# Mutating a minibinder against a universal stress protein

The target was a universal stress protein from Desulfarculaceae.

Target sequence: MAQIKNILYPVDFTEHHAKVLPMVKEMVQKLGASLHTLHVVEDLGHYANFFVPHPSLDKMESDLKSGAQRKMEEFVAKHFADFPGVTAEVVNGDPASEVIKYAQEKNIDLIITATHGRKGLEHAIFGSVAENVVRNSPVPVLTINPYKLK

Starting binder: EPFMTEEKREKLIKMLAKNPEAHERFIYVYKQNKDIWKEGAEENGNEKEAEMLLKMMEDILEEVKKKRKELKKEKQ

The two are predicted to dock like this:
Amino acid sequence: MAQIKNILYPVDFTEHHAKVLPMVKEMVQKLGASLHTLHVVEDLGHYANFFVPHPSLDKMESDLKSGAQRKMEEFVAKHFADFPGVTAEVVNGDPASEVIKYAQEKNIDLIITATHGRKGLEHAIFGSVAENVVRNSPVPVLTINPYKLK
Amino acid sequence: EPFMTEEKREKLIKMLAKNPEAHERFIYVYKQNKDIWKEGAEENGNEKEAEMLLKMMEDILEEVKKKRKELKKEKQ
Repeated sequence: MAQIKNILYPVDFTEHHAKVLPMVKEMVQKLGASLHTLHVVEDLGHYANFFVPHPSLDKMESDLKSGAQRKMEEFVAKHFADFPGVTAEVVNGDPASEVIKYAQEKNIDLIITATHGRKGLEHAIFGSVAENVVRNSPVPVLTINPYKLK
Repeated sequence: EPFMTEEKREKLIKMLAKNPEAHERFIYVYKQNKDIWKEGAEENGNEKEAEMLLKMMEDILEEVKKKRKELKKEKQ
């Protein structure tokens, strides 16, 4: 029987995490697992061919990365004060690809992901990321719908 | 200084208007990152450049909406 030692919970800094995290923390604690949280920054790389060379673009990508790192620090302080062993990382790239890559590189045994992000975001794109992770993950994926929790 | 020539800006608008997945991805990148960009830029002294970039993205999104409505009317 495979033992679940490392659990990955990808985040996008929206309000729905407050609804989901109590369940995630309880499962991590009951399993005696380590928790990883990851935010993938999807920058303007897909659109690079439309830009002219501009000194401010490198600074803007750096600003995005540093802003995301600060948001992760705030997120950890807010939601994981009682969970000091959490590993938190920010990476640049395609969300589904980077989640899968992280799971392989860090020996993740289970991915827990919310099926919906912030209300008001385009559901098709957010669903596409979760669907891609479910389809291509090398490990089990547990999906939680924050809007159907009681 | 502009981030895009008018030619490349028009090319992007046409591509987003004709490709719904690309359009939704561009919306997602803008909406997910706008506040993060503003905060990082404020800390690093780049607020004006961040506002210019975000304004350009907003304007592109509005033009894409108009272009998509035009394309739907032409096909009916």

Nothing here was measured in a lab: the structures and binding outcomes are all computed predictions.

## Candidate 1: Glu39→Pro + Glu49→Leu

With Glu39→Pro + Glu49→Leu, the binder was predicted to bind more weakly than the starting design, which remained the best design so far. Glu39, in the binder's second helix, had formed a salt bridge with target Lys71, whereas proline made no lasting contact. In the third helix, Leu49 still touched target Ser56 and also reached Met60.

Proline lacks the backbone NH that a helix uses for hydrogen bonding, making it a plausible culprit, though the paired mutations could not be judged separately.

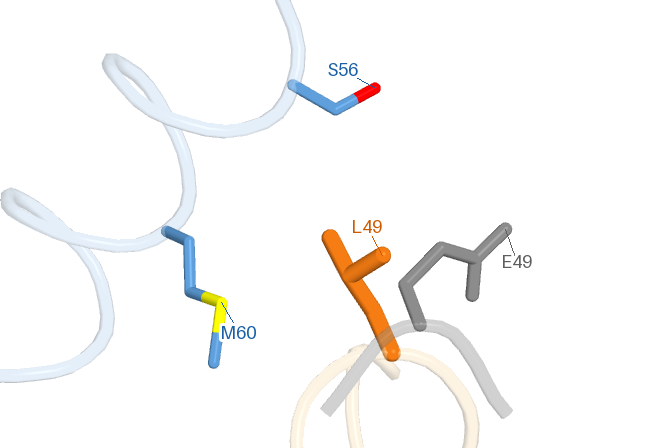
Glu49→Leu beside target Ser56 and Met60, with the old side chain in gray, the new one in orange and target residues in blue. Here and below, any dashes link polar atoms that lie close in one sampled model; a bond that most other predictions lack is treated as absent in the text.

## Candidate 2: Glu49→Gln

Glu49→Gln left predicted binding about the same and was not kept. Glutamine has nearly the shape of glutamate without the charge, and it rested against target Ser56 just as glutamate had. That contact apparently did not need a negative charge.

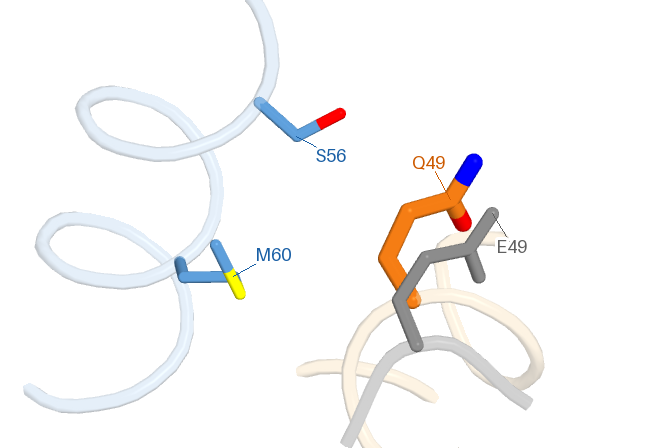
Glu49→Gln with target Ser56 and Met60.

## Candidate 3: Ala22→Glu

Ala22→Glu was predicted to improve binding, and this candidate became the best design so far. The small alanine in the binder's second helix had only grazed target Tyr47. Glutamate reached His46, in the same target loop, and formed a hydrogen bond.

A carboxylate is a good partner for a histidine ring's NH, so this bond probably explained the gain. It came despite binder Ile36 and Leu53 losing touch with target Phe13 and Phe51, respectively.

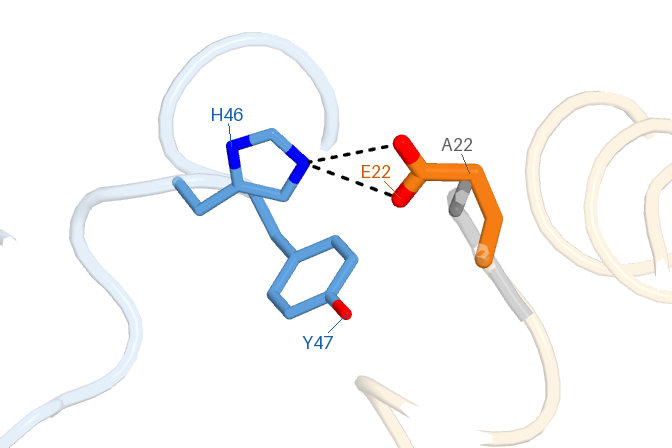
Ala22→Glu with target His46 and Tyr47.

## Candidate 4: Glu1→Tyr + Asn44→Ser

Predicted binding held steady with Glu1→Tyr + Asn44→Ser, and neither mutation was carried forward. At the binder's N-terminus, tyrosine lost the backbone hydrogen bond that Glu1 had made to target His54. At the end of the second helix, Ser44 traded asparagine's hydrogen bond to target Asp63 for a contact with Lys59.

Either those bonds mattered little, or new contacts from binder Leu53 to target Phe51 and Leu57 made up for them.

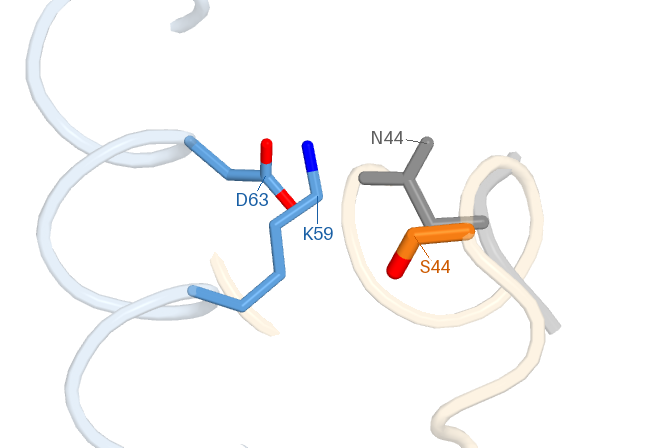
Asn44→Ser with target Lys59 and Asp63, the old binder overlaid on the new pose.

## Candidate 5: Ile36→Leu

Ile36→Leu made no appreciable difference to predicted binding, so isoleucine stayed. From the binder's second helix, both side chains lay against a target helix at Leu64, Gly67, Ala68 and Lys71. Glycine and alanine leave a shallow hollow on a helix surface, and this one seemed to accept either branching pattern.

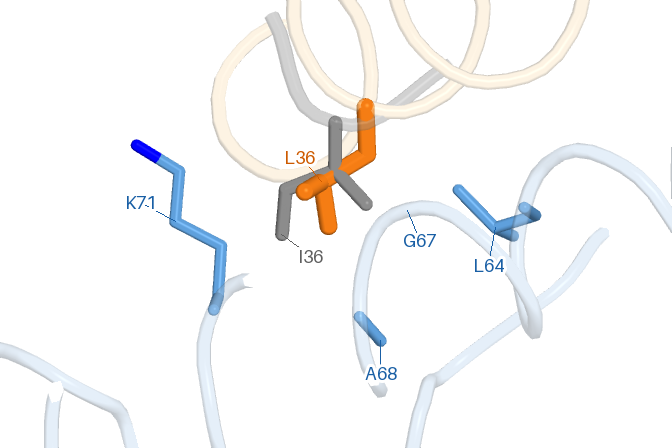
Ile36→Leu with target Leu64, Gly67, Ala68 and Lys71.

## Candidate 6: Lys11→Leu

The Lys11→Leu candidate was predicted to bind about as tightly as the best design so far and was set aside. This position in the binder's first helix touched target Phe50 before and after. Lysine's hydrocarbon stem may already have given the aromatic ring as much nonpolar contact as leucine could.

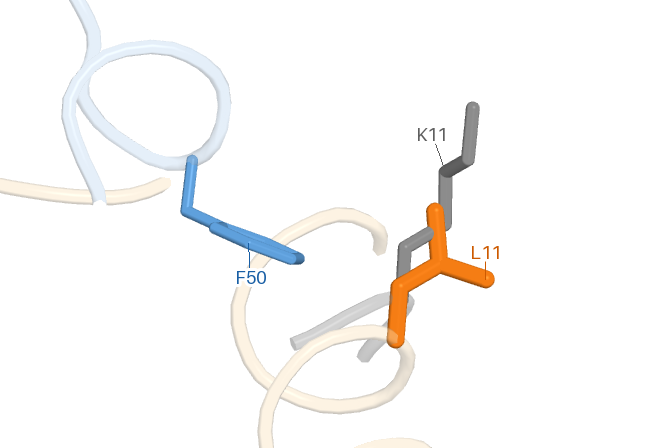
Lys11→Leu with target Phe50.

## Candidate 7: Leu12→Ile

Leu12→Ile was neutral for predicted binding, and leucine was retained. Both isomers, in the binder's first helix, nestled against target Tyr47 and Phe50. These loop aromatics appeared content with either aliphatic shape, and an added contact between binder Ala41 and target Asp63 brought no evident benefit.

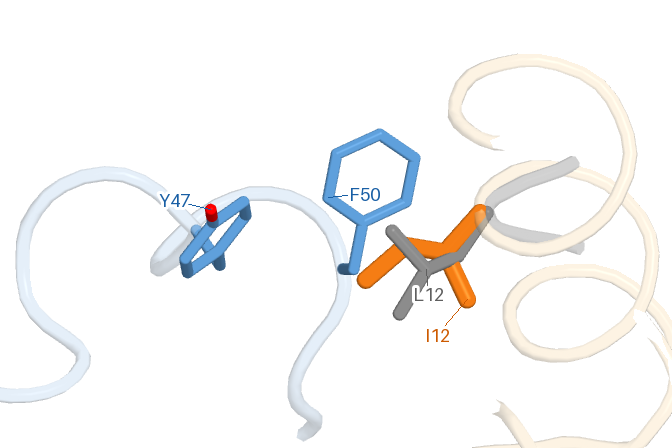
Leu12→Ile with target Tyr47 and Phe50.

## Candidate 8: Ile27→Thr + Tyr28→Arg

Carrying Ile27→Thr + Tyr28→Arg, the binder was predicted to bind far more tightly. Both mutations joined Glu22 in the best design so far.

Position 27, in the second helix, had no consistent contact with the target as either residue. Next door, Tyr28 had merely brushed target Glu42, while Arg28 formed a salt bridge with it and lay against target Val129. Binder Glu22 also gained hydrogen bonding to target Tyr47, and binder Met15 came into contact with that tyrosine.

Arginine suits such a site because its charged tip can pair with an acid while its long stem covers nonpolar surface. The contacts pointed to Arg28, although this candidate alone could not divide the credit.

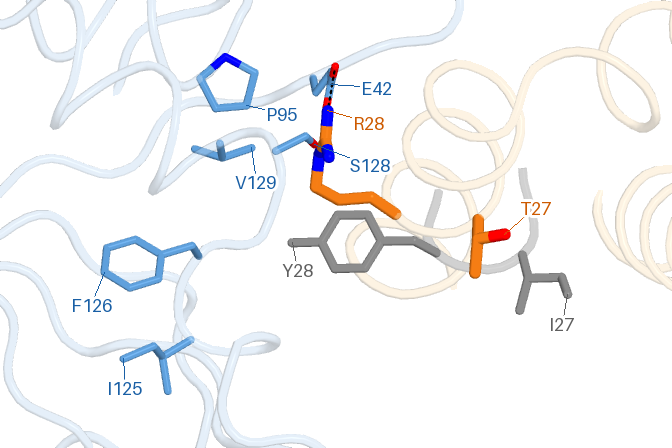
Ile27→Thr + Tyr28→Arg with target Glu42, Pro95, Ile125, Phe126, Ser128 and Val129.

## Candidate 9: Met15→Leu + Lys75→Gln

Met15→Leu + Lys75→Gln produced no real shift in predicted binding and was not adopted. In the first helix, methionine had spanned target Tyr47 and Phe50, while the shorter leucine reached only Phe50. Position 75, near the binder's C-terminus, did not engage the target in either form. Methionine's extra reach seemed dispensable.

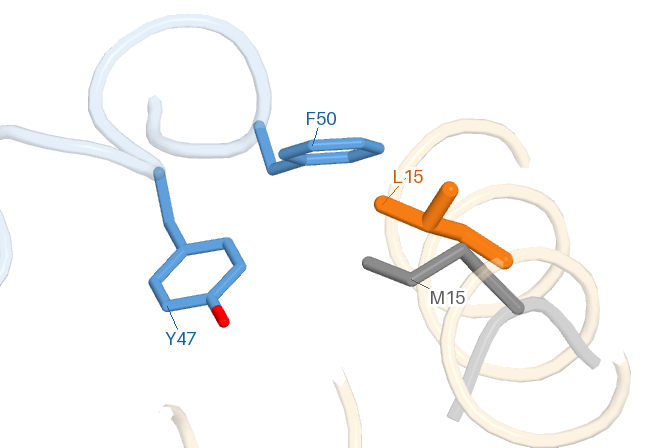
Met15→Leu with target Tyr47 and Phe50.

## Candidate 10: Val29→Ile + Glu39→Ile

The prediction for Val29→Ile + Glu39→Ile was level with the best design so far, which stayed in place. In the second helix, Ile29 kept valine's contacts with target Glu42 and Leu44 and added Asp43 and Tyr47. Ile39 replaced the salt bridge to target Lys71 with nonpolar contact along Gly67, Arg70 and Lys71.

Meanwhile, binder Phe26 lost its backbone hydrogen bond to target Tyr47. Gains and losses may have cancelled, and the salt bridge at position 39 looked replaceable.

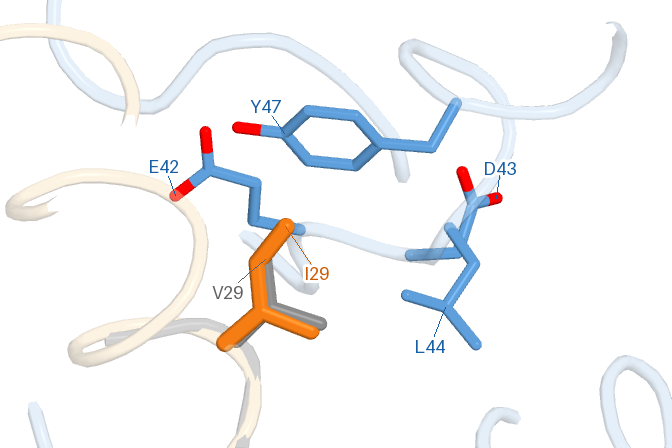
Val29→Ile with target Glu42, Asp43, Leu44 and Tyr47.

## Candidate 11: Leu61→Ile

Leu61→Ile left predicted binding essentially unchanged and was passed over. Neither side chain at this third-helix position made persistent contact with the target, so a swap between similar hydrophobic residues presumably had little to act on.

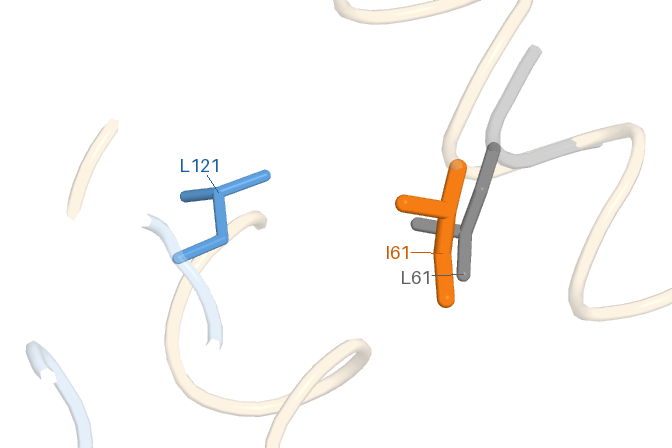
Leu61→Ile with target Leu121.

## Candidate 12: Ile36→Glu + Asn44→Glu

Together, Ile36→Glu + Asn44→Glu were predicted to impair binding, and both were dropped. Glu36 formed salt bridges with target Arg70 and Lys71 and still touched Leu64 and Gly67, but no longer Ala68. Glu44 paired with target Lys59, yet sat close to the negatively charged Asp63, formerly asparagine's hydrogen-bond partner. Farther away, binder Glu24 and Arg25 lost hydrogen bonds to the target's Ser128 backbone and His46, respectively.

New salt bridges do not guarantee a gain. Placing a charge on a nonpolar patch, bringing like charges together, or both may have cost more than the bridges returned.

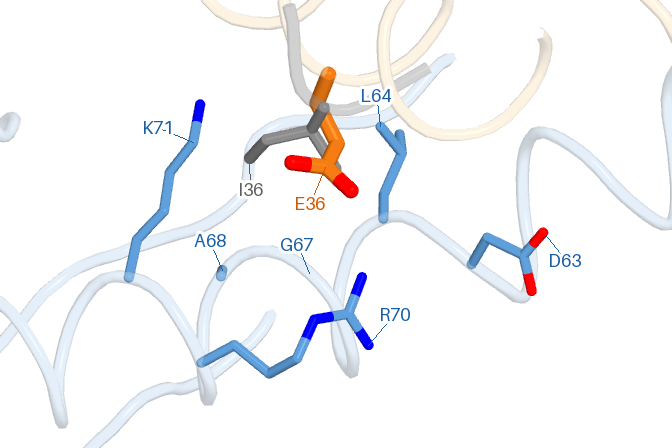
Ile36→Glu with target Asp63, Leu64, Gly67, Ala68, Arg70 and Lys71.

## Candidate 13: Glu43→Leu + Met56→Asp

The Glu43→Leu + Met56→Asp candidate was predicted to bind more weakly and went no further. Leu43, in the second helix, still touched target Arg70 but could not reproduce glutamate's salt bridge. In the third helix, Met56 had leaned against target Phe51, whereas aspartate found no regular partner.

Flexible, nonpolar methionine fits an aromatic ring much better than a short, charged side chain does. Each mutation removed a chemically matched pairing, so either could have been responsible.

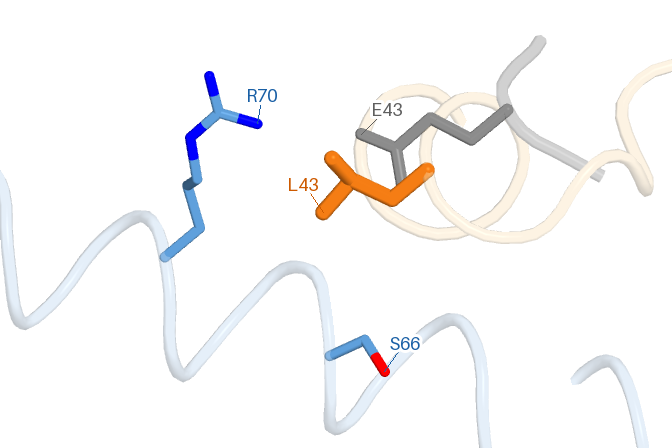
Glu43→Leu with target Ser66 and Arg70.

## Candidate 14: Val29→Ile + Lys31→Glu

With Val29→Ile + Lys31→Glu, predicted binding stayed about where it was, and neither mutation was kept. Ile29 again added target Asp43 and Tyr47 to its contacts, and binder Phe26 again lost its backbone hydrogen bond to Tyr47, suggesting a trade-off tied to the larger side chain.

Also in the second helix, Glu31 formed a salt bridge with target Arg118, where lysine had made no stable contact. Such bridges often add little, because both charges must give up some contact with water.

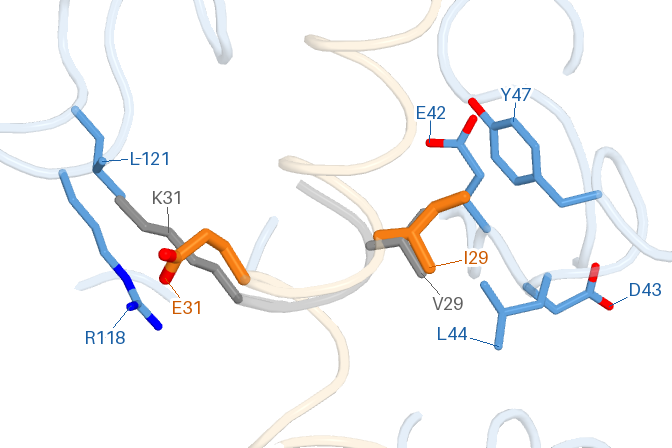
Val29→Ile + Lys31→Glu with target Glu42, Asp43, Leu44, Tyr47, Arg118 and Leu121.

## Candidate 15: Glu49→His

Glu49→His was predicted to impair binding, so glutamate remained. Histidine kept the contact with target Ser56 and added Met60. Elsewhere some contacts formed, but binder Phe3 parted from target His54, binder Arg25 fitted less closely against target Glu42, and binder Glu24 lost its hydrogen bond to the target's Ser128 backbone.

The local contacts did not explain the result, since Glu49 itself had touched Met60 in candidate 3. The rigid ring may have nudged the binder's overall seating.

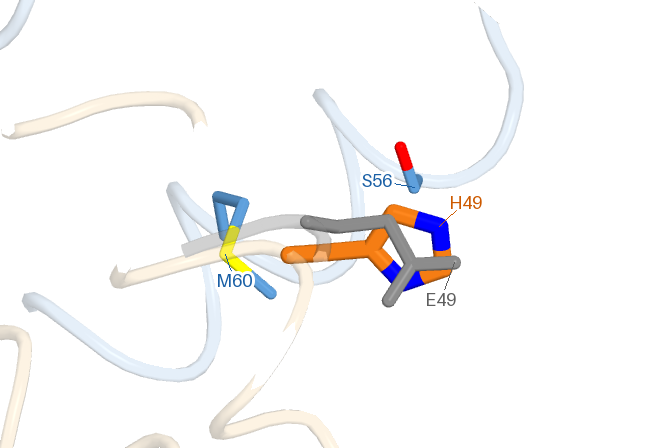
Glu49→His with target Ser56 and Met60.

## Candidate 16: Arg28→Val

After Arg28→Val, the binder was predicted to bind far more weakly, and the mutation was discarded. Short, uncharged valine lost both the salt bridge to target Glu42 and the contact with Val129. Binder Met15 also let go of target Tyr47, and binder Glu24 of the target's Ser128 backbone.

Because Thr27 was still present, this candidate isolated the importance of arginine and supported it as the main source of the gain in candidate 8.

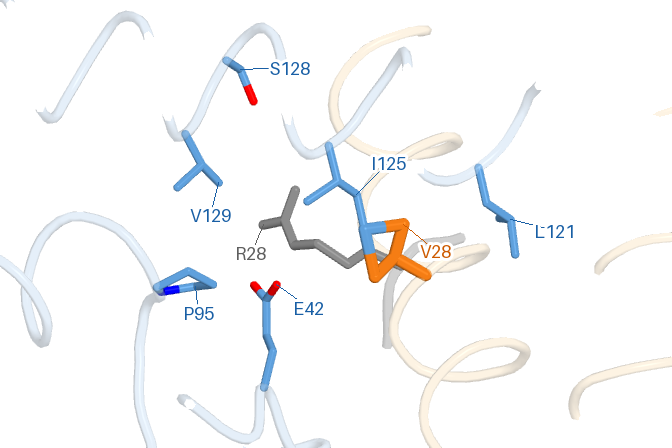
Arg28→Val with target Glu42, Pro95, Leu121, Ile125, Ser128 and Val129.

## The final design

Candidate 8 was the best overall, carrying Ala22→Glu + Ile27→Thr + Tyr28→Arg. It was predicted to bind far more tightly than the starting design, with a confidently modelled interface.

Final binder: EPFMTEEKREKLIKMLAKNPEEHERFTRVYKQNKDIWKEGAEENGNEKEAEMLLKMMEDILEEVKKKRKELKKEKQ

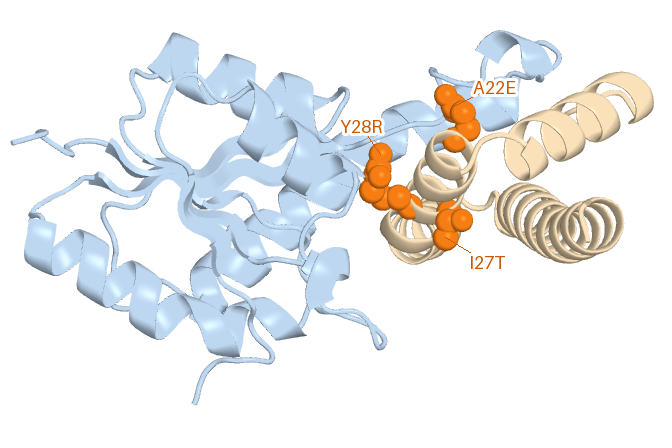
The whole final complex, with the target in pale blue, the binder in pale orange and the side chains that differ from the start as orange spheres.

## What this target wants from a binder

Above all, the predictions favored long, charged side chains on the binder's second helix, facing the target loop from Glu42 to Tyr47. Arginine at binder position 28 paired with target Glu42 and covered Val129, while glutamate at binder position 22 hydrogen-bonded to target His46 and Tyr47. Binder Arg25 engaged the same loop but was never varied.

Around that polar center, the models favored nonpolar contact. Binder positions 12 and 15 met target Tyr47 and Phe50, and binder position 36 met the target helix around Leu64 and Ala68. All three tolerated similar hydrophobic residues. Binder Phe3, Trp37 and Leu53, also never varied, gathered around target Met60. Methionine at binder position 56 against target Phe51 and glutamate at binder position 43 against target Arg70 looked worth keeping, though they were only changed together.

The predictions argued most strongly against trading binder Arg28 for a short nonpolar residue, and also against histidine at position 49, where glutamine was tolerated. Paired mutations cast suspicion on proline at binder position 39, leucine at 43 or 49, and acids at 36, 44 or 56. Extra contacts alone were not enough: the favored designs added well-matched partners for the target's loop while keeping the surrounding hydrophobic side chains in place.